Designing a minibinder against an Acidithiobacillus SCP2 protein

The target was an SCP2 sterol-binding domain-containing protein from Acidithiobacillus.

Target sequence: MERFLSIPWMEAYAAHCSADEALAAALKGFNASIEYGWLDTDYPNVYLTLVNGLPHGVTETLPKKAQLRVHASRETWMRIHQRELSGKKAFLTQQLQFRGSMLTLLKYMDPFNATFRRMGDIPANF

Starting binder: MTKEEKRKAFAEKLARKLERVLEEGGGSSSAEEEIDRLQRIFRKFVSKKFKSVEELEELEEEID

Structure prediction before any mutation:
């Protein structure tokens, strides 16, 4: 069992999401590096690069530019992983903090919410 | 104002509205409905079917 948002965890998670045909279709056209981070824990940020909605790398080293950033407390990440809190609800309550283009968030809100739900499919410790 | 300038202003207004909903909504069901409404407005905007600035102005009124 890997730590939540570690490189091996993120690699398994990204592979899992890319195997979902409906989700992959909904993310077509999405090109970005996403920073996943912590509000209250010393764990490093992890970066997932998507090209046309498909995974093209996971690092802990800042890529040239992380176009989107999502950060939450350890407890909020646990609740998302346990599906006690949806990604959309977490954004609305500011428990999941978003930095990036609001138009991109509007365009991809539904598939992003689905990816947050899929986090619970990959076992993790915190 | 040109169509292109109006489209840019529209996109900026829509982005500001979403940002306010996220900052002020407090997780309410009305805030969730507001996000869904803004998503519908955005889909109309990107269809690029506008024949005039007036049509875009009509859509812009829905943002508020």

Every structure and every change in binding described here was computed, and none was measured.

Round 1. K3V+V46L was predicted to strengthen binding. In the binder's second helix, V46 had made no lasting contact, whereas the longer leucine reached the target's K107, probably using the hydrocarbon stretch of that lysine. Position 3 stayed clear of the target, making L46 the likelier contributor, though it was not tested alone. Both substitutions entered the parent sequence, on which the next rounds built.

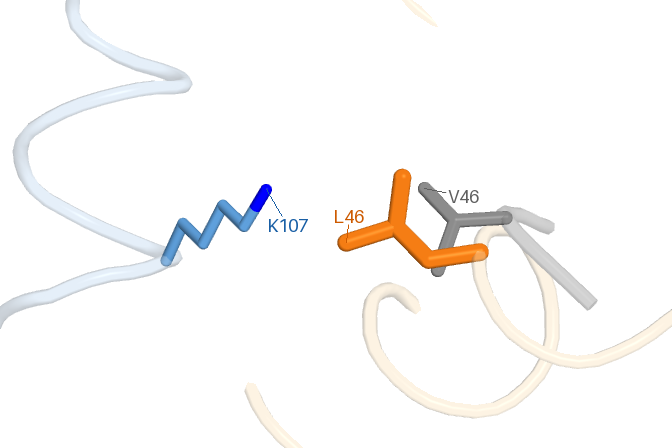
V46L beside target K107, with the old side chain in gray, the new one in orange and the target in blue. Each close-up shows one of several predicted models, with close polar atoms joined by dashes; the text goes by what most predictions agree on, which may be fewer bonds.

Round 2. L22I+Q39K left predicted affinity about the same. Isoleucine kept leucine's contact with target F91 and the backbone hydrogen bond to Q94, but lost L92. The binder's K39 still lay against target L106 and formed a salt bridge with D110, yet also approached the positive K88, so attraction and repulsion may have cancelled. The parent sequence stayed.

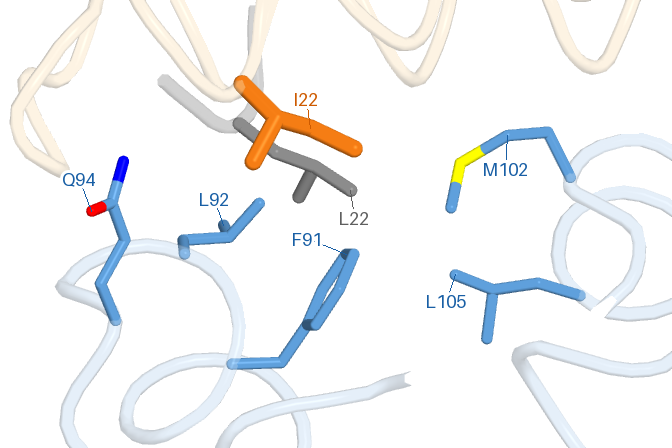
L22I among target F91, L92, Q94, M102 and L105.

Round 3. L38N+F42L ranked far lower and was dropped. The binder's L38 had rested on target L106, and its F42 on L103, L106 and K107. The variant could not be placed reliably, so its contacts were unknown. Making one side chain polar while shrinking its neighbour plausibly undermined the cover over these target leucines.

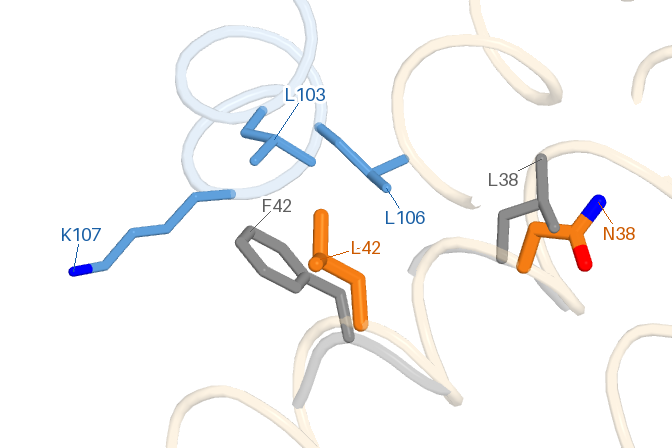
L38N+F42L overlaid on the parent's pose, near target L103, L106 and K107.

Round 4. With L22Y+L46F, the modelled interaction became much weaker, and the pair was discarded. The binder's L22 had touched target F91 and L92, and its L46 had touched K107, but no dependable arrangement emerged with the two rings. Burying tyrosine's hydroxyl in a nonpolar site may have been costly, or F46 may have fitted poorly.

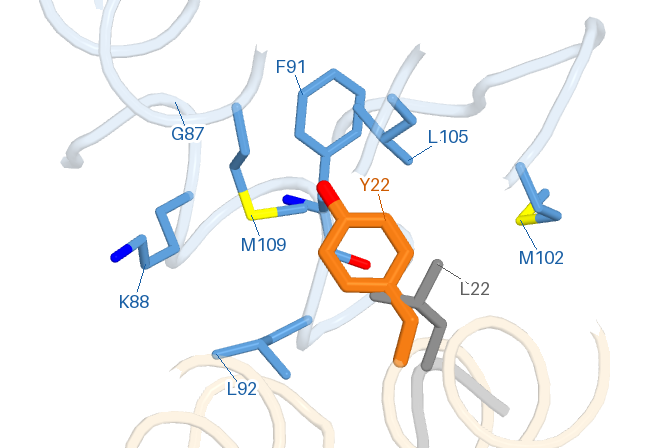
L22Y superimposed on the parent's pose, with target residues including F91, L92, M102 and M109.

Round 5. L22R+E23V was predicted to diminish binding and was not kept. The binder shifted to a different pose, with R22 against target G100 instead of F91 and L92, and the backbone hydrogen bonds from positions 22 and 23 to target Q94 disappeared. A charged side chain presumably suited leucine's oily site poorly.

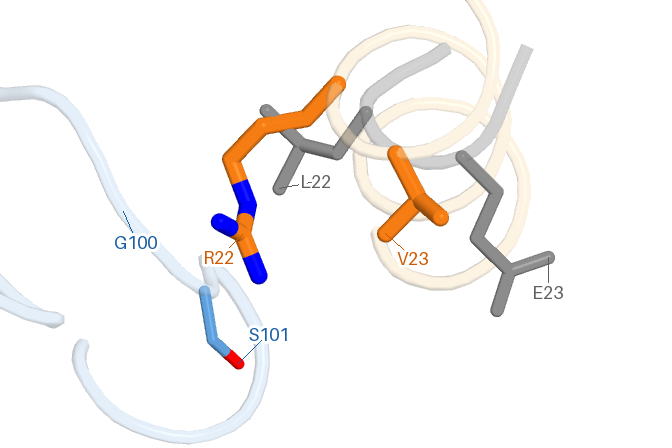
L22R+E23V near target G100 and S101, with the old binder laid onto the new pose.

Round 6. For E32T+F42L, predicted affinity was lower, so the parent sequence stood. The binder's E32 had formed a salt bridge with target K89 and leaned on L92, while the short, neutral threonine only grazed L92. Leucine at 42 still met target L106 and K107 but no longer reached L103. Either loss could have mattered.

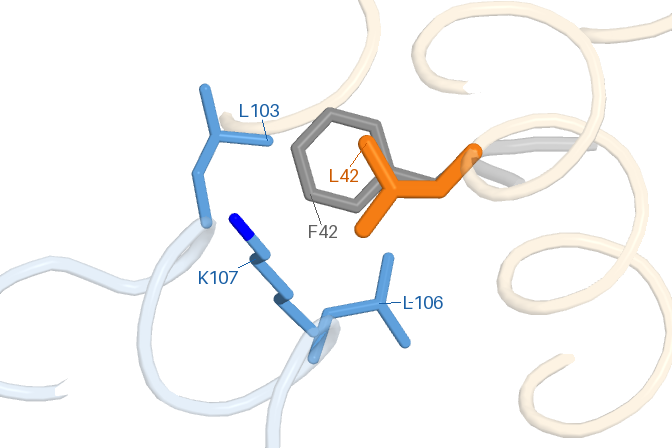
F42L beside target L103, L106 and K107.

Round 7. L38Y+L46E ranked about level with the parent sequence and was not adopted. Tyrosine only brushed target L106, where leucine had packed, while glutamate kept the contact with target K107 and added a salt bridge to it. In the binder's first helix, A11 gained target L103 as L14 lost it, and L18 picked up target L105. These gains and losses may have balanced.

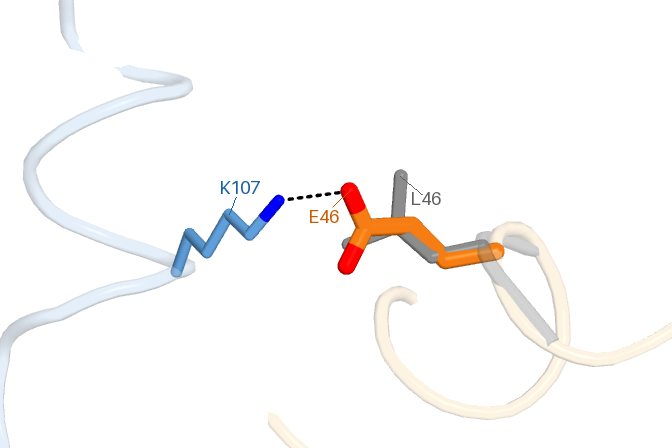
L46E next to target K107.

Round 8. L14Y+S28R was predicted to weaken binding greatly and was set aside. The binder's L14 had nestled against target L103 and L106, whereas its loop residue S28 had no regular partner. The variant's placement was uncertain. A bulky, partly polar tyrosine seemed the likelier cause, although the added positive charge could not be excluded.

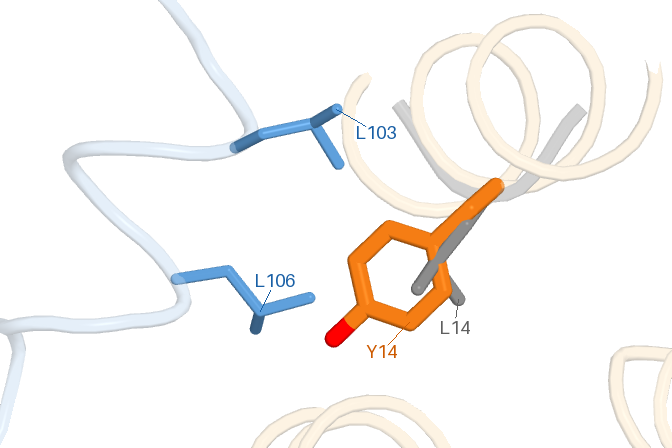
L14Y overlaid on the parent's pose, beside target L103 and L106.

Round 9. K6A+D36E was predicted to boost binding. Position 6 had no persistent target contact before or after, and E36 lacked the salt bridge that D36 had made with target K88. The binder also lost L22's backbone hydrogen bond to target Q94 and E32's salt bridge with target K89. The contacts therefore did not explain the gain. Both substitutions joined the parent sequence.

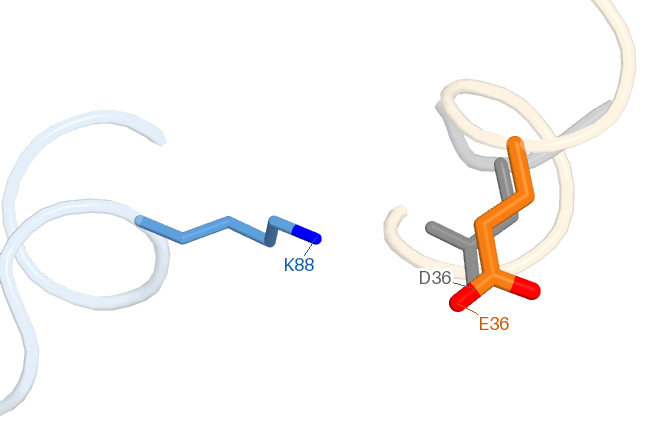
D36E shown with target K88.

Round 10. After E23N+E32D, predicted affinity was far lower, and neither substitution was retained. The binder's E23 had hydrogen-bonded through its backbone to target Q94, and its E32 had lain against L92. No trustworthy pose was found for the variant. Both new residues are shorter and less inclined to form helices than glutamate, so reach or local structure may have suffered.

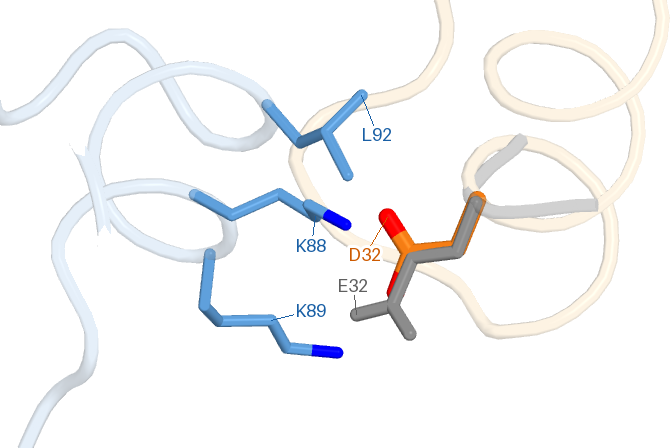
E32D superimposed on the parent's pose, near target K88, K89 and L92.

Round 11. A11E+E55Q made the modelled interaction stronger and became the parent sequence. Alanine had only skimmed target L103, while glutamate packed against it, probably through its methylene groups. Position 55, in the third helix, remained off the interface. The binder's L22 regained its backbone hydrogen bond to target Q94, while its Q39 lost one to the backbone of L106. The added packing was a plausible cause, but was not isolated.

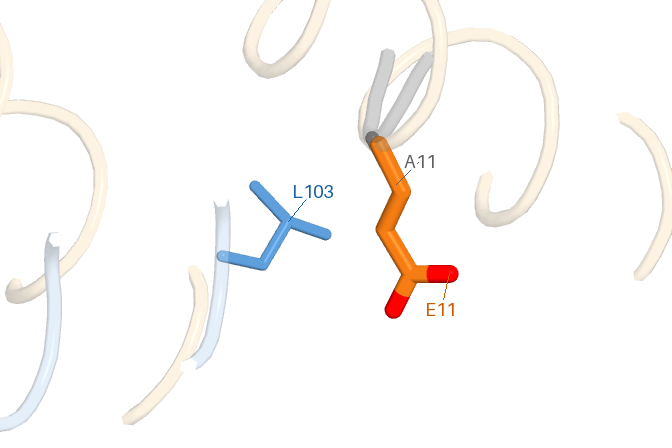
A11E beside target L103.

Round 12. L22H+L38Y ranked much lower and went no further. The original leucines had contacted target F91 and L106 respectively, and the variant had no reliable docking position. Since L38Y had been tolerated in round 7, albeit with different companions, suspicion fell mainly on the polar histidine facing a hydrophobic surface.

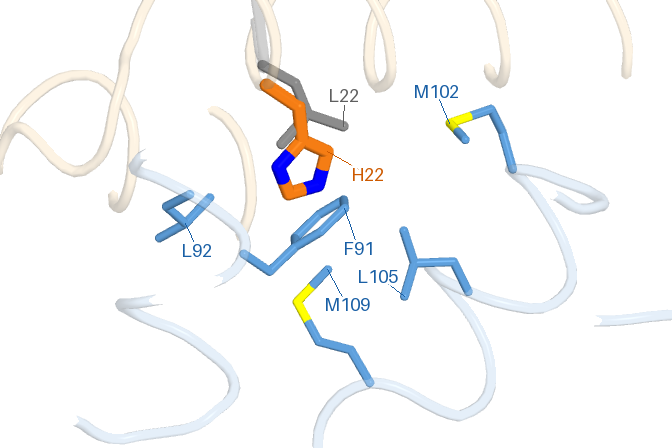
L22H overlaid on the parent's pose, among target F91, L92, M102, L105 and M109.

Round 13. E32Q+F42W was predicted to weaken binding, leaving the parent sequence unchanged. Glutamine stayed on target L92 but lacked the salt bridge to K89, which E32 showed again in this parent. Tryptophan kept phenylalanine's contacts with target L103, L106 and K107 and added a hydrogen bond to the L103 backbone. The lost charge or the larger ring may have outweighed that bond.

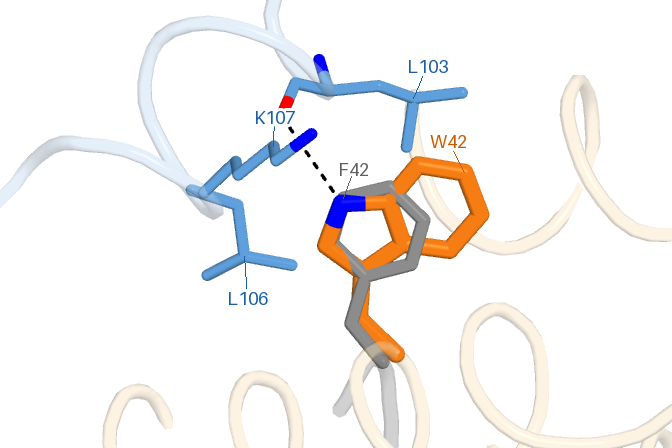
F42W with target L103, L106 and K107.

Round 14. L18F+L38P gave a far weaker modelled interaction and was rejected. The binder's L18 had sat against target M102 and L106, and its L38 against L106. The variant's pose was too uncertain to read. Proline, which lacks the backbone hydrogen that a helix uses, probably disrupted the second helix, so the effect of F18 remained unknown.

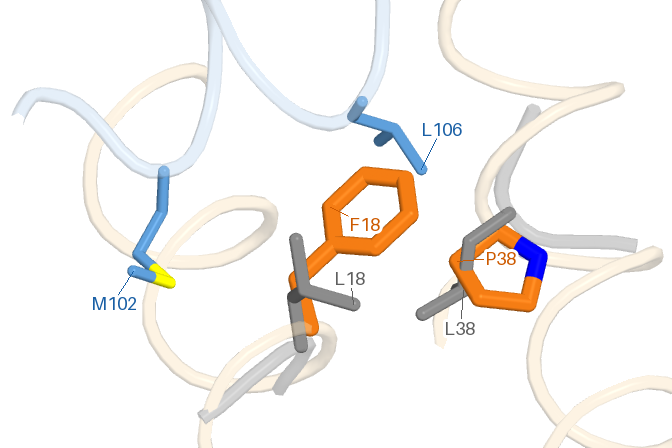
L18F+L38P laid onto the parent's pose, near target M102 and L106.

Round 15. L22F+E36R made little difference to predicted binding and was not carried forward. Phenylalanine preserved the contact with target F91 and the backbone bond to Q94, and also reached L92, M102, L105 and M109. Arginine, replacing a glutamate that hardly met target K88, put a positive charge near that lysine. Repulsion may have offset the broader packing.

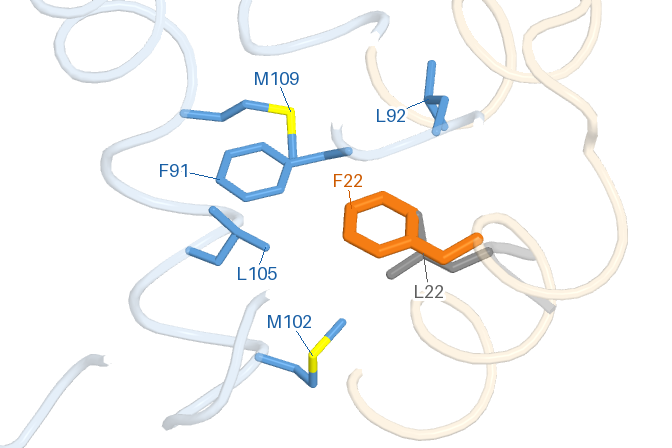
L22F among target F91, L92, M102, L105 and M109.

Round 16. With V3I+R43K, the ranking was essentially unchanged, and the parent sequence remained. Position 3 again had no stable target contact. Lysine lost arginine's salt bridge with target D110, while the binder's E36 gained one with target K88, perhaps in compensation.

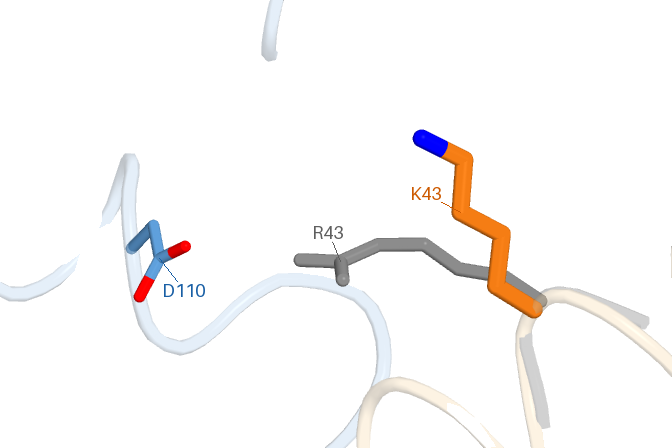
R43K shown with target D110.

Round 17. L14A+L22E was predicted to diminish binding sharply and was not kept. Alanine lost leucine's contacts with target L103 and L106, and glutamate left F91 and Q94 for a glancing touch of R99 and G100. The binder's E19, E32 and Q39 also came away from target M102, L92 and L106. Removing hydrophobic support at separate points on the first helix apparently loosened the wider interface.

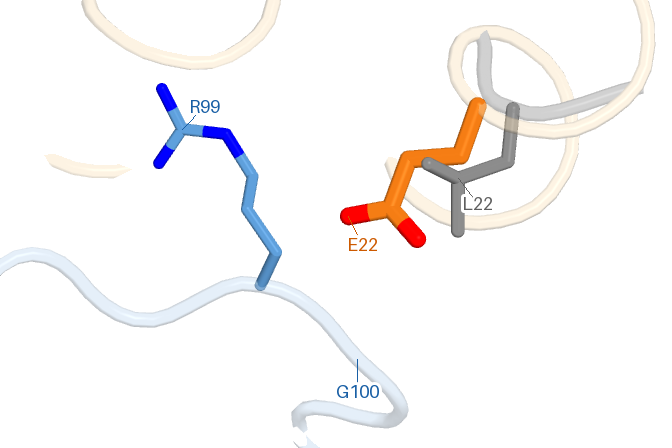
L22E near target R99 and G100, with the old binder laid onto the new pose.

The best design came from round 11. It carried K3V+K6A+A11E+D36E+V46L+E55Q, ranked far higher than the start, and had a confidently predicted interface.

Final binder: MTVEEARKAFEEKLARKLERVLEEGGGSSSAEEEIERLQRIFRKFLSKKFKSVEQLEELEEEID

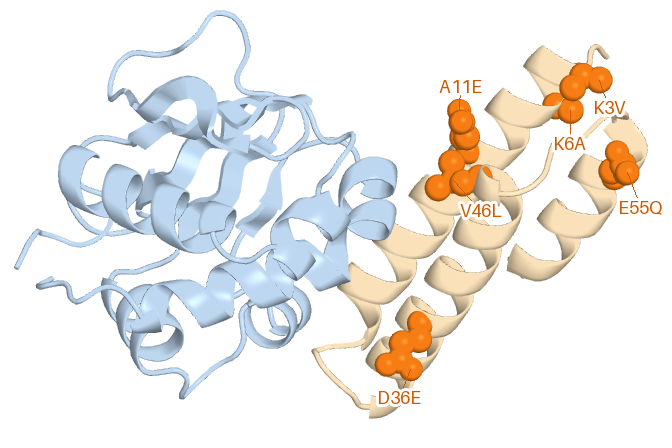
The final complex, with the target in pale blue, the binder in pale orange and side chains that differ from the start as orange spheres.

The predictions favored two binder helices presenting a hydrophobic face to the target's F91, L92, M102, L103, L106 and M109. The binder's L14, A15, L18, L22, I35, L38 and F42 formed that face. Because substitutions came in pairs, preferences at single positions remained inferences. Position 22 appeared to need a nonpolar side chain, with leucine, isoleucine and phenylalanine all tolerated. Leucine was the best-supported choice at 14, 18 and 38, as was phenylalanine at 42.

At the rim, the predictions favored side chains long enough to reach the target, as binder E11 did with L103 and binder L46 with K107. They also favored keeping glutamate at 32, opposite target K89, whereas the salt bridge from R43 to target D110 seemed replaceable. They argued against polar or charged groups at 22, alanine or tyrosine at 14, asparagine or proline at 38 and, more tentatively, positive charge beside the target's K88.